# How a minibinder fits a DUF2141 protein

The starting design is a 93-residue minibinder that lays a long loop and parts of three helices against a DUF2141 domain-containing protein from Portibacter.

Target sequence: MTYIIYLAIQLILNNPTALAQEAYVNDKSNIVVHVTNIENMEGEILVGIYDSKKTFRKIKKVFKYAIQPVENGQEVIVIEDVPSGQYAIALFQDVNGNRKFDTNFMGVPKEPFGFSTNYVVKRRAPKFNEVLFEHGGNQDTEMTIDMQEW

Starting binder: KIKFRPYFYYLFVSRGEVREKFLRFFKGLKDAGISHEDHFRAEGYSDEEIAILLRFMRALARDLLRHIGEEEEDDEIEFSDEEARALLEDLLA

Here is the predicted structure of the unmutated complex.
């Protein structure tokens, strides 16, 4: 093995990211959600990534999700390895740990919630297209979502 | 504080899921012979708050009645459409 080949092998071993980048570019990256305005320090934030209008806000049909225990007034939640595409985020704080969005008997929300692009709910639930964002897959997508109450 | 909101959000729950929860509540009080006013008063609501709650319940009942039969396939429906219609019409009478 020539000295030049030895040096090339050491460069590859000392910088494996360069080869992984060639095999990895434009495939998957992370979605990073900064959740703010958390007023109740109980329970967990459940963040759902949805990839279609038909599944949007249907917790059982979420494309990918992450769960973050609440420890302070803001949390950073990372959804890893998301393919490029168009997505919507819906999240809520599961205060009692039942992994469900709690409402009273009339359907009035009992738990804080939020949506991608920091959409503010005024009169109705957002449609998928109203909170849709692009995720390139070749770099992380980052956004801030303020918690809302009904 | 109780806010009257004529728009039904259905944020993470379907109309069918709300229908079933609402009907269980209404039928439960009806079977026990307890008026909604008396139930809410026992829960500590003022007369003004009860009036708002009753207005919201009637508005919700109208929305649910209007959309009977439009439930999603994976909704867990326990009340038949006939039972749901009868209960909602009784509430609105």
């Amino acid at each position: 093995m020539t000295y030049i080949i030895y040096l090339a092998i050491q460069l590859i071993l000392n910088n494996p990211t360069a080869l992984a980048q060639e095999a990895y570019v434009n495939d998957k990256s992370n979605i990073v959600v900064h959740v703010t305005n958390i007023e109740n320090m109980e329970g967990e934030i459940l963040v759902g990534i949805y990839d279609s209008k038909k599944t949007f806000r249907k917790i059982k049909k979420v494309f990918k999700y992450a769960i973050q225990p609440v420890e302070n007034g803001q949390e950073v939640i990372v959804i890893e390895d998301v393919p490029s595409g168009q997505y919507a985020i819906a999240l809520f704080q599961d205060v009692n740990g039942n992994r469900k969005f709690d409402t009273n008997f009339m359907g009035v929300p009992k738990e804080p919630f939020g949506f991608s692009t920091n959409y503010v709910v005024k009169r109705r639930a957002p449609k998928f297209n109203e909170v849709l964002f692009e995720h390139g897959g070749n770099q992380d997508t980052e956004m801030t979502i303020d918690m809302q109450e009904w | 504080k109780i806010k009257f909101r004529p728009y039904f959000y259905y944020l993470f729950v379907s109309r069918g899921e709300v229908r079933e929860k609402f009907l269980r509540f209404f039928k439960g009080l009806k079977d026990a012979g307890i008026s909604h006013e008396d139930h809410f008063r026992a829960e500590g609501y003022s007369d003004e708050e009860i009036a708002i709650l009753l207005r919201f319940m009637r508005a919700l009942a109208r929305d649910l009645l209007r959309h009977i039969g439009e439930e999603e396939e994976d909704d867990e429906i326990e009340f038949s459409d006939e039972e749901a219609r009868a209960l909602l019409e009784d509430l609105l009478a």

The binder's loop sets Leu11 and Phe12 into a largely hydrophobic patch, while its helices gather around the target's Phe105 and Met106. All structures and binding changes here are computed predictions, not observations. Each mutant makes its swaps in the reference, meaning the best binder so far.

## The N-terminal loop

Q: Would the Arg5Ile, Phe12Leu and Val18His mutant bind less well than the reference?

A: Yes, it is predicted to bind less well, and its placement is uncertain. In the reference, Phe12 nestles among target residues including Ile59, Phe92, Phe101 and Phe115, a space leucine may underfill. Binder Arg5 and Val18 touch target Trp150 and Gly107 respectively, so their swaps could also matter.

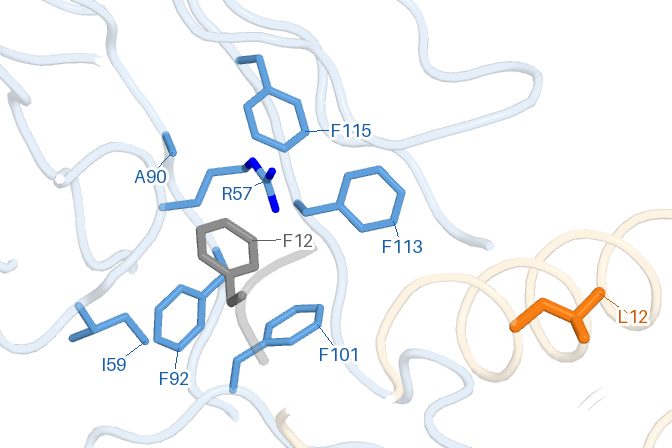
Phe12Leu overlaid on the reference pose, with the old side chain gray, the new one orange and target residues, including Phe92, Phe101 and Phe115, blue. Dashes in these pictures mark polar contacts in a single prediction; the text goes by what most predictions agree on, which may be fewer bonds.

Q: Would Arg5Ile, Leu11Val and Ala86Glu make the design bind any differently?

A: Yes, more weakly in the model, with no reliable pose. Binder Leu11 normally reaches target Phe101, Pro109, Phe113, Phe115 and Ala125, and valine may fall short. Binder Ala86, in helix 4, has no stable contact, but Arg5Ile remains a suspect.

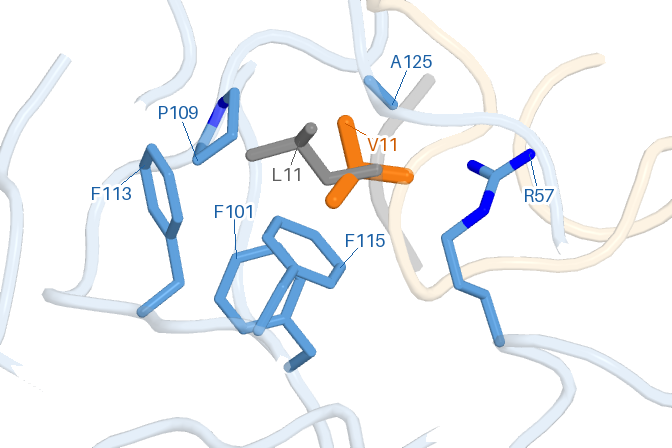
Leu11Val beside target Phe101, Pro109, Phe113 and Phe115.

Q: Might the Pro6Gly and Phe8Gly mutant bind more poorly?

A: Yes, poorer binding is expected. Neither original residue touches the target consistently and the mutant's position is unclear, so contacts offer no explanation. Two glycines may leave the loop too flexible.

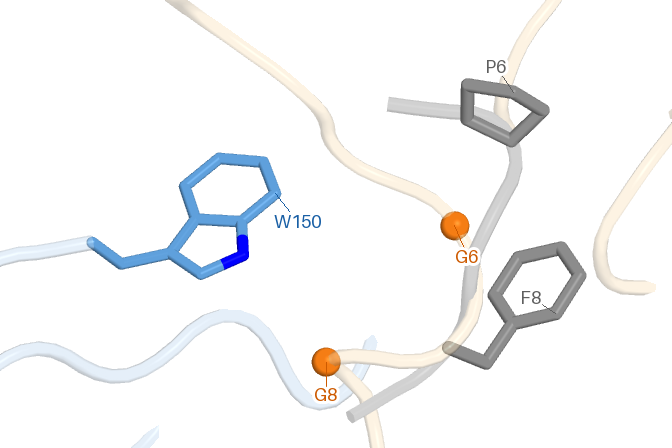
Pro6Gly and Phe8Gly overlaid on the reference pose, with target Trp150.

Q: Would the Tyr7Arg and Tyr9Trp mutant bind less well?

A: Yes, predicted binding falls, and no clear pose emerges. Both tyrosines lie against target Arg123, and binder Tyr9 also hydrogen-bonds to the backbone of target Lys122. Arginine may be repelled by this positive stretch, while tryptophan lacks tyrosine's hydroxyl.

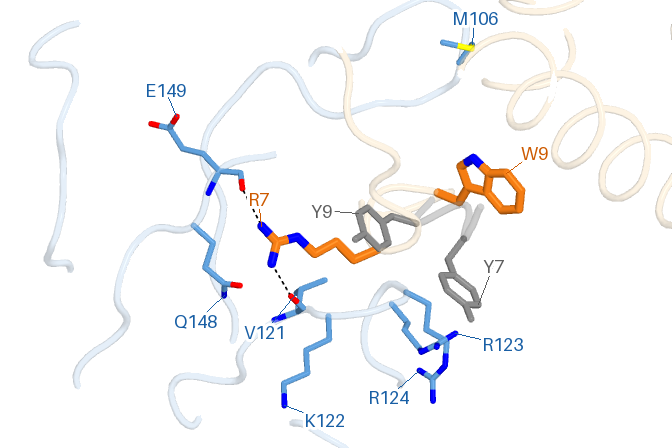
Tyr7Arg and Tyr9Trp with target Lys122, Arg123 and Arg124.

## The loop and helix 3

Q: Would Arg5Leu, Tyr7His and Leu60Lys change how the design binds?

A: Yes, it is predicted to bind more strongly, and it becomes the reference. In helix 3, Lys60 keeps leucine's contact with target Met106 and adds a hydrogen bond to its backbone. Lysine's long stem and amine tip suit this double job, though its contribution is not isolated. Binder Leu5 still meets target Trp150, His7 only grazes the target, and binder Tyr9 leaves target Val121, Lys122 and Arg123.

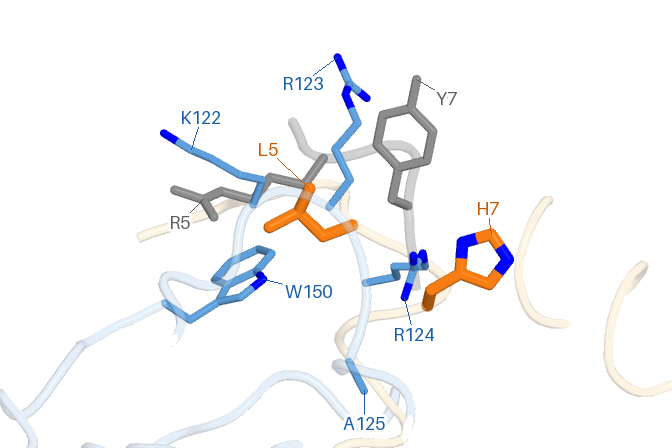
Arg5Leu and Tyr7His with target Arg123, Arg124 and Trp150.

Q: Might Tyr9Met with Leu11Gln give poorer binding?

A: Yes, much poorer binding is expected, without a dependable pose. Glutamine brings a polar amide to Leu11's hydrophobic site, plausibly at a cost. Binder Tyr9, which by now rests on target Gly107 and Val108, also loses its ring.

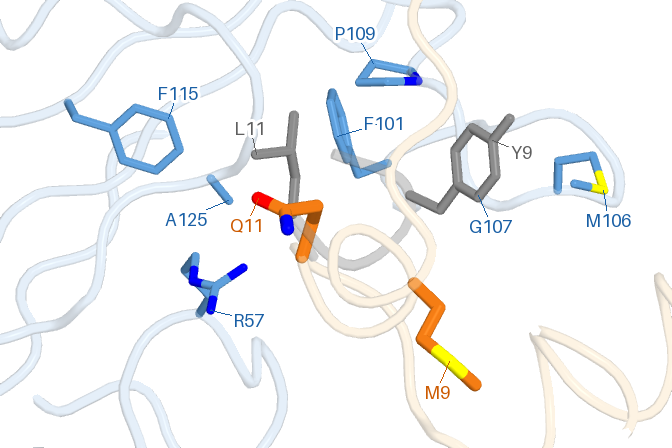
Tyr9Met and Leu11Gln with target Phe101, Gly107 and Phe115.

Q: Would the Leu11Trp and Asp74Tyr mutant bind less well than the reference?

A: Yes, far less well according to the model, which cannot place it reliably. Tryptophan is hydrophobic but may be too bulky for leucine's site. In a later binder loop, Asp74Tyr removes the charge that pairs with target Lys61.

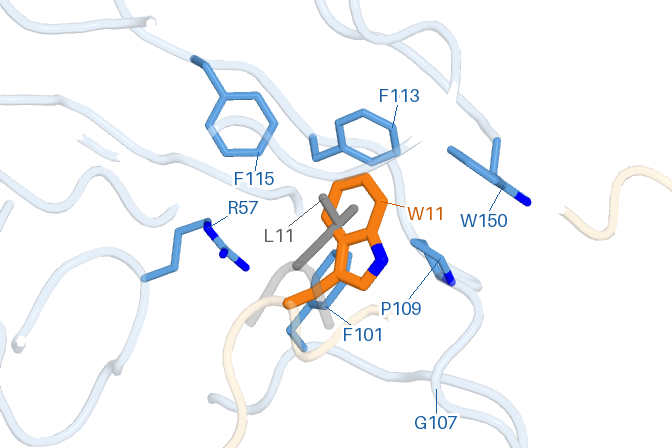
Leu11Trp with target Phe101, Pro109, Phe113 and Phe115.

Q: Would Pro6Gly and Leu53Ile leave binding any different?

A: Yes, predicted binding is far stronger, and both swaps join the reference. Gly6 only brushes target Val108 and Trp150, and Ile53, in helix 3, loses a faint touch on target Met106. Elsewhere, the backbones of binder Phe4 and Leu5 gain hydrogen bonds to target Asn104 and Trp150 respectively, and Phe4 settles on target Phe105.

Binder Lys21 and Phe40 leave that ring, and binder Asp74 loses its salt bridge. Glycine may let the loop reposition, but Pro6Gly fares worse alongside Phe8Gly in the starting design, so any benefit seems to depend on context.

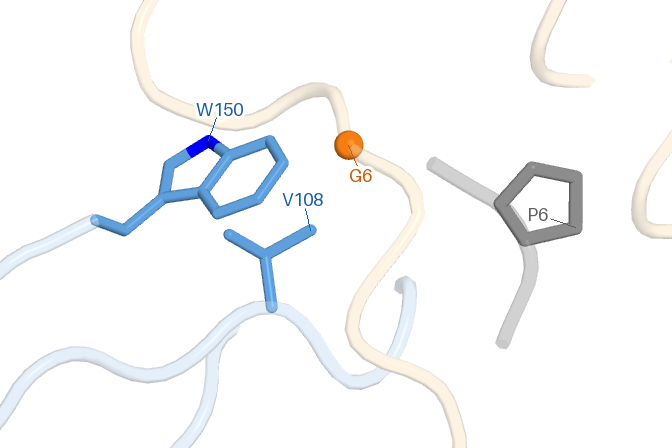
Pro6Gly near target Val108 and Trp150, with the old binder overlaid on the new pose.

## Around the target's Phe105 and Met106

Q: Might the Phe4Leu and Leu5Ser mutant bind more poorly?

A: Yes, far poorer binding is expected. Leu4 merely skims target Met106, giving up the contacts with target Asn104 and Phe105, and Ser5 has no lasting partner. Binder Lys21 and Phe40 return to target Phe105, and binder Lys3 bonds to the backbone of target Trp150, apparently without making up the loss.

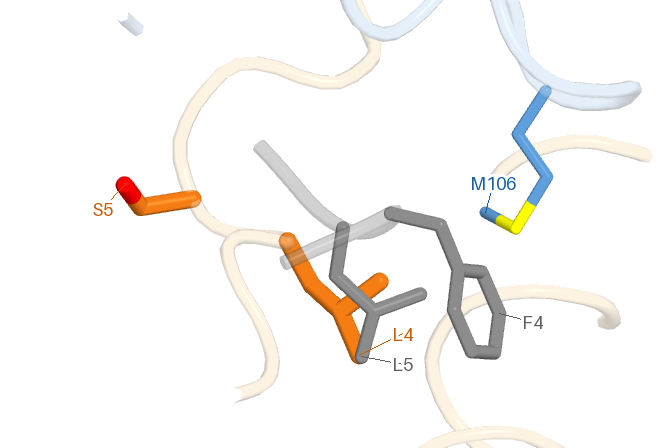
Phe4Leu and Leu5Ser near target Met106, with the old binder overlaid on the new pose.

Q: Would the Leu11Tyr, Phe25Tyr and Lys60Phe mutant bind less well?

A: Yes, modelled binding is much weaker and the pose doubtful. Tyr11 brings bulk and a hydroxyl to a nonpolar site, Tyr25 adds a hydroxyl where helix 1 meets target Phe105, and Phe60 cannot make lysine's hydrogen bond. Any of these could hurt.

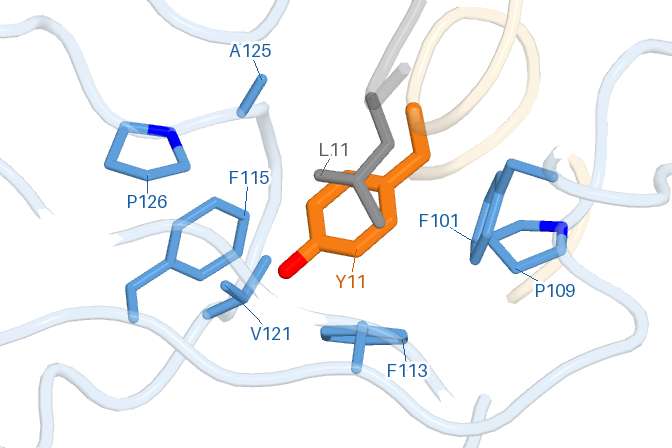
Leu11Tyr overlaid on the reference pose, with target Phe101, Phe113 and Phe115.

Q: Would Gly6Ala and Lys60Glu alter binding?

A: Yes, it is predicted to be far weaker, with no settled placement. Glutamate cannot donate lysine's hydrogen bond to the backbone of target Met106, and alanine may restrict a loop shape that glycine allows.

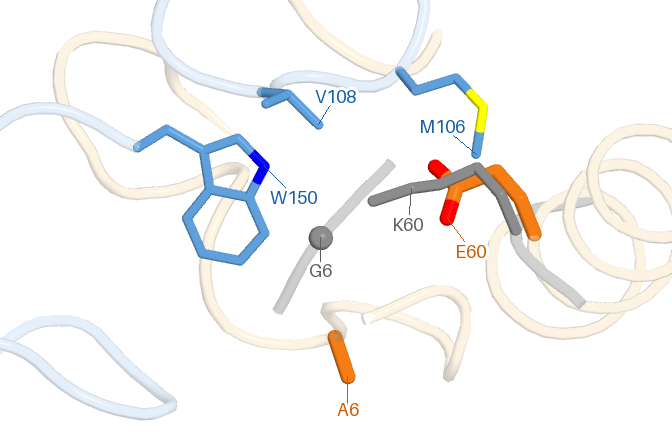
Gly6Ala and Lys60Glu overlaid on the reference pose, with target Met106, Val108 and Trp150.

Q: Might Phe22His with Lys60Arg give poorer binding?

A: Yes, a large drop is expected, and the pose is again uncertain. Phe22, in helix 1, presses against target Phe105 and Met106, which probably suit the more polar histidine less. Arginine keeps lysine's charge, but its broader tip may not fit.

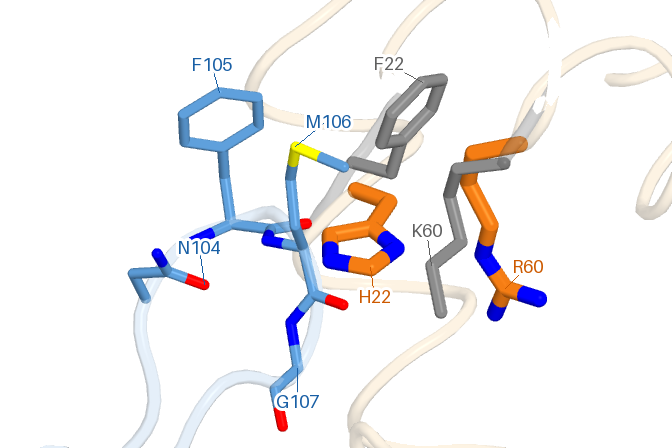
Phe22His and Lys60Arg overlaid on the reference pose, with target Phe105 and Met106.

Q: Would the Phe4Tyr and Phe56His mutant bind less well than the reference?

A: No, it is predicted to bind better, and it takes over as the reference. Tyr4 spreads across target Asn104, Phe105 and Met106, while His56, in helix 3, only grazes that methionine, as phenylalanine does. The backbone bond to target Asn104 passes from binder position 4 to Lys3, and binder Lys1 replaces Leu5 in bonding to target Trp150. Binder Phe40 also regains target Phe105. These shifts suggest that tyrosine helps, but neither swap is tested alone.

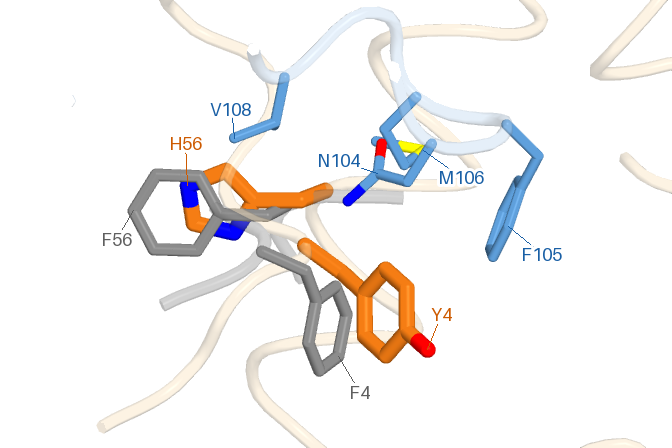
Phe4Tyr and Phe56His with target Asn104, Phe105 and Met106.

## The patch around the target's Phe101

Q: Would Tyr4Trp and Leu11Glu make the design bind any differently?

A: Yes, far more weakly in the model. Glu11 keeps only target Ala125, losing the other hydrophobic contacts and the backbone bond to target Arg57, probably because burying a charge is costly. Trp4 trades target Asn104 for Val108. The hydrogen bonds of binder Lys1 and Lys3 disappear, as does binder Val13's contact with target Thr103.

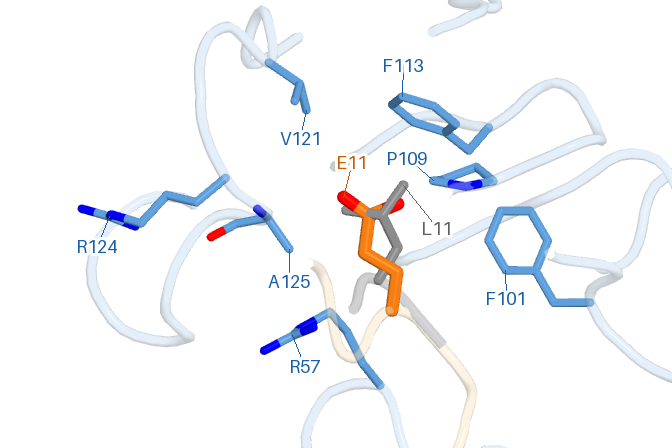
Leu11Glu with target Arg57, Phe101 and Ala125.

Q: Might the Leu11Gly and Glu72Asp mutant bind more poorly?

A: Yes, poorer binding is expected. Gly11 forms a backbone bond with target Lys58 but loses all of leucine's contacts, and binder Val18 leaves target Gly107. Asp72 preserves its loop's salt bridge to target Lys58, making the missing leucine the likelier cause.

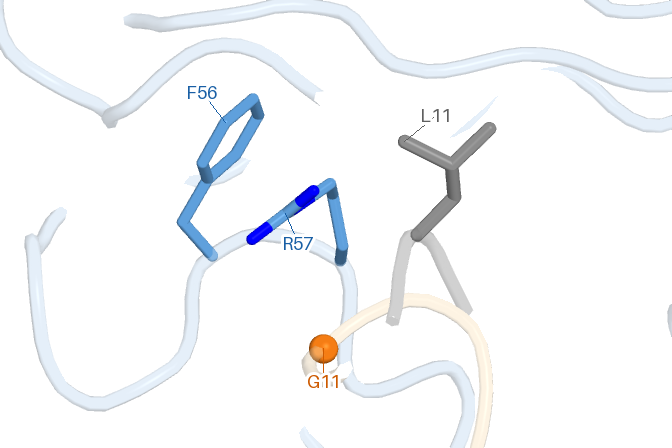
Leu11Gly near target Phe56 and Arg57, with the old binder overlaid on the new pose.

## The whole interface

The best design carries Phe4Tyr, Arg5Leu, Pro6Gly, Tyr7His, Leu53Ile, Phe56His and Leu60Lys. It is predicted to bind far better than the start, with a confidently modelled interface.

Final binder: KIKYLGHFYYLFVSRGEVREKFLRFFKGLKDAGISHEDHFRAEGYSDEEIAIILRHMRAKARDLLRHIGEEEEDDEIEFSDEEARALLEDLLA

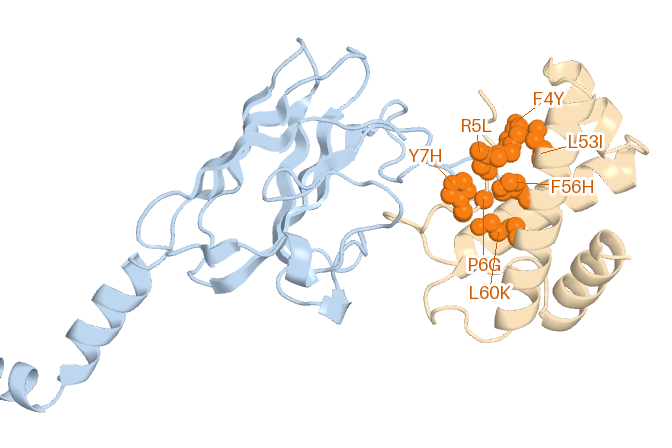
The final complex, with the target pale blue, the binder pale orange and side chains that differ from the start as orange spheres.

The predictions favor a binder with leucine at 11 and phenylalanine at 12, filling the patch around target Phe101 and Phe115. They also favor surrounding target Phe105 and Met106 with the binder's Tyr4, Phe22, Phe25, Phe40 and Met57, with lysine at 60 to bond to the target's backbone and, in this setting, glycine at 6. Hydrogen bonds to target Arg57, Thr103, Asn104 and Trp150 complete the fit, along with an acidic binder residue at 72 facing target Lys58.

Every mutant combines swaps, so lessons about single positions remain inferences. With that caution, the predictions argue against smaller, bulkier or polar replacements for binder Leu11, against giving up the rings at 4 and 12 or the nonpolar ring at 22, and against replacing Lys60, even with arginine.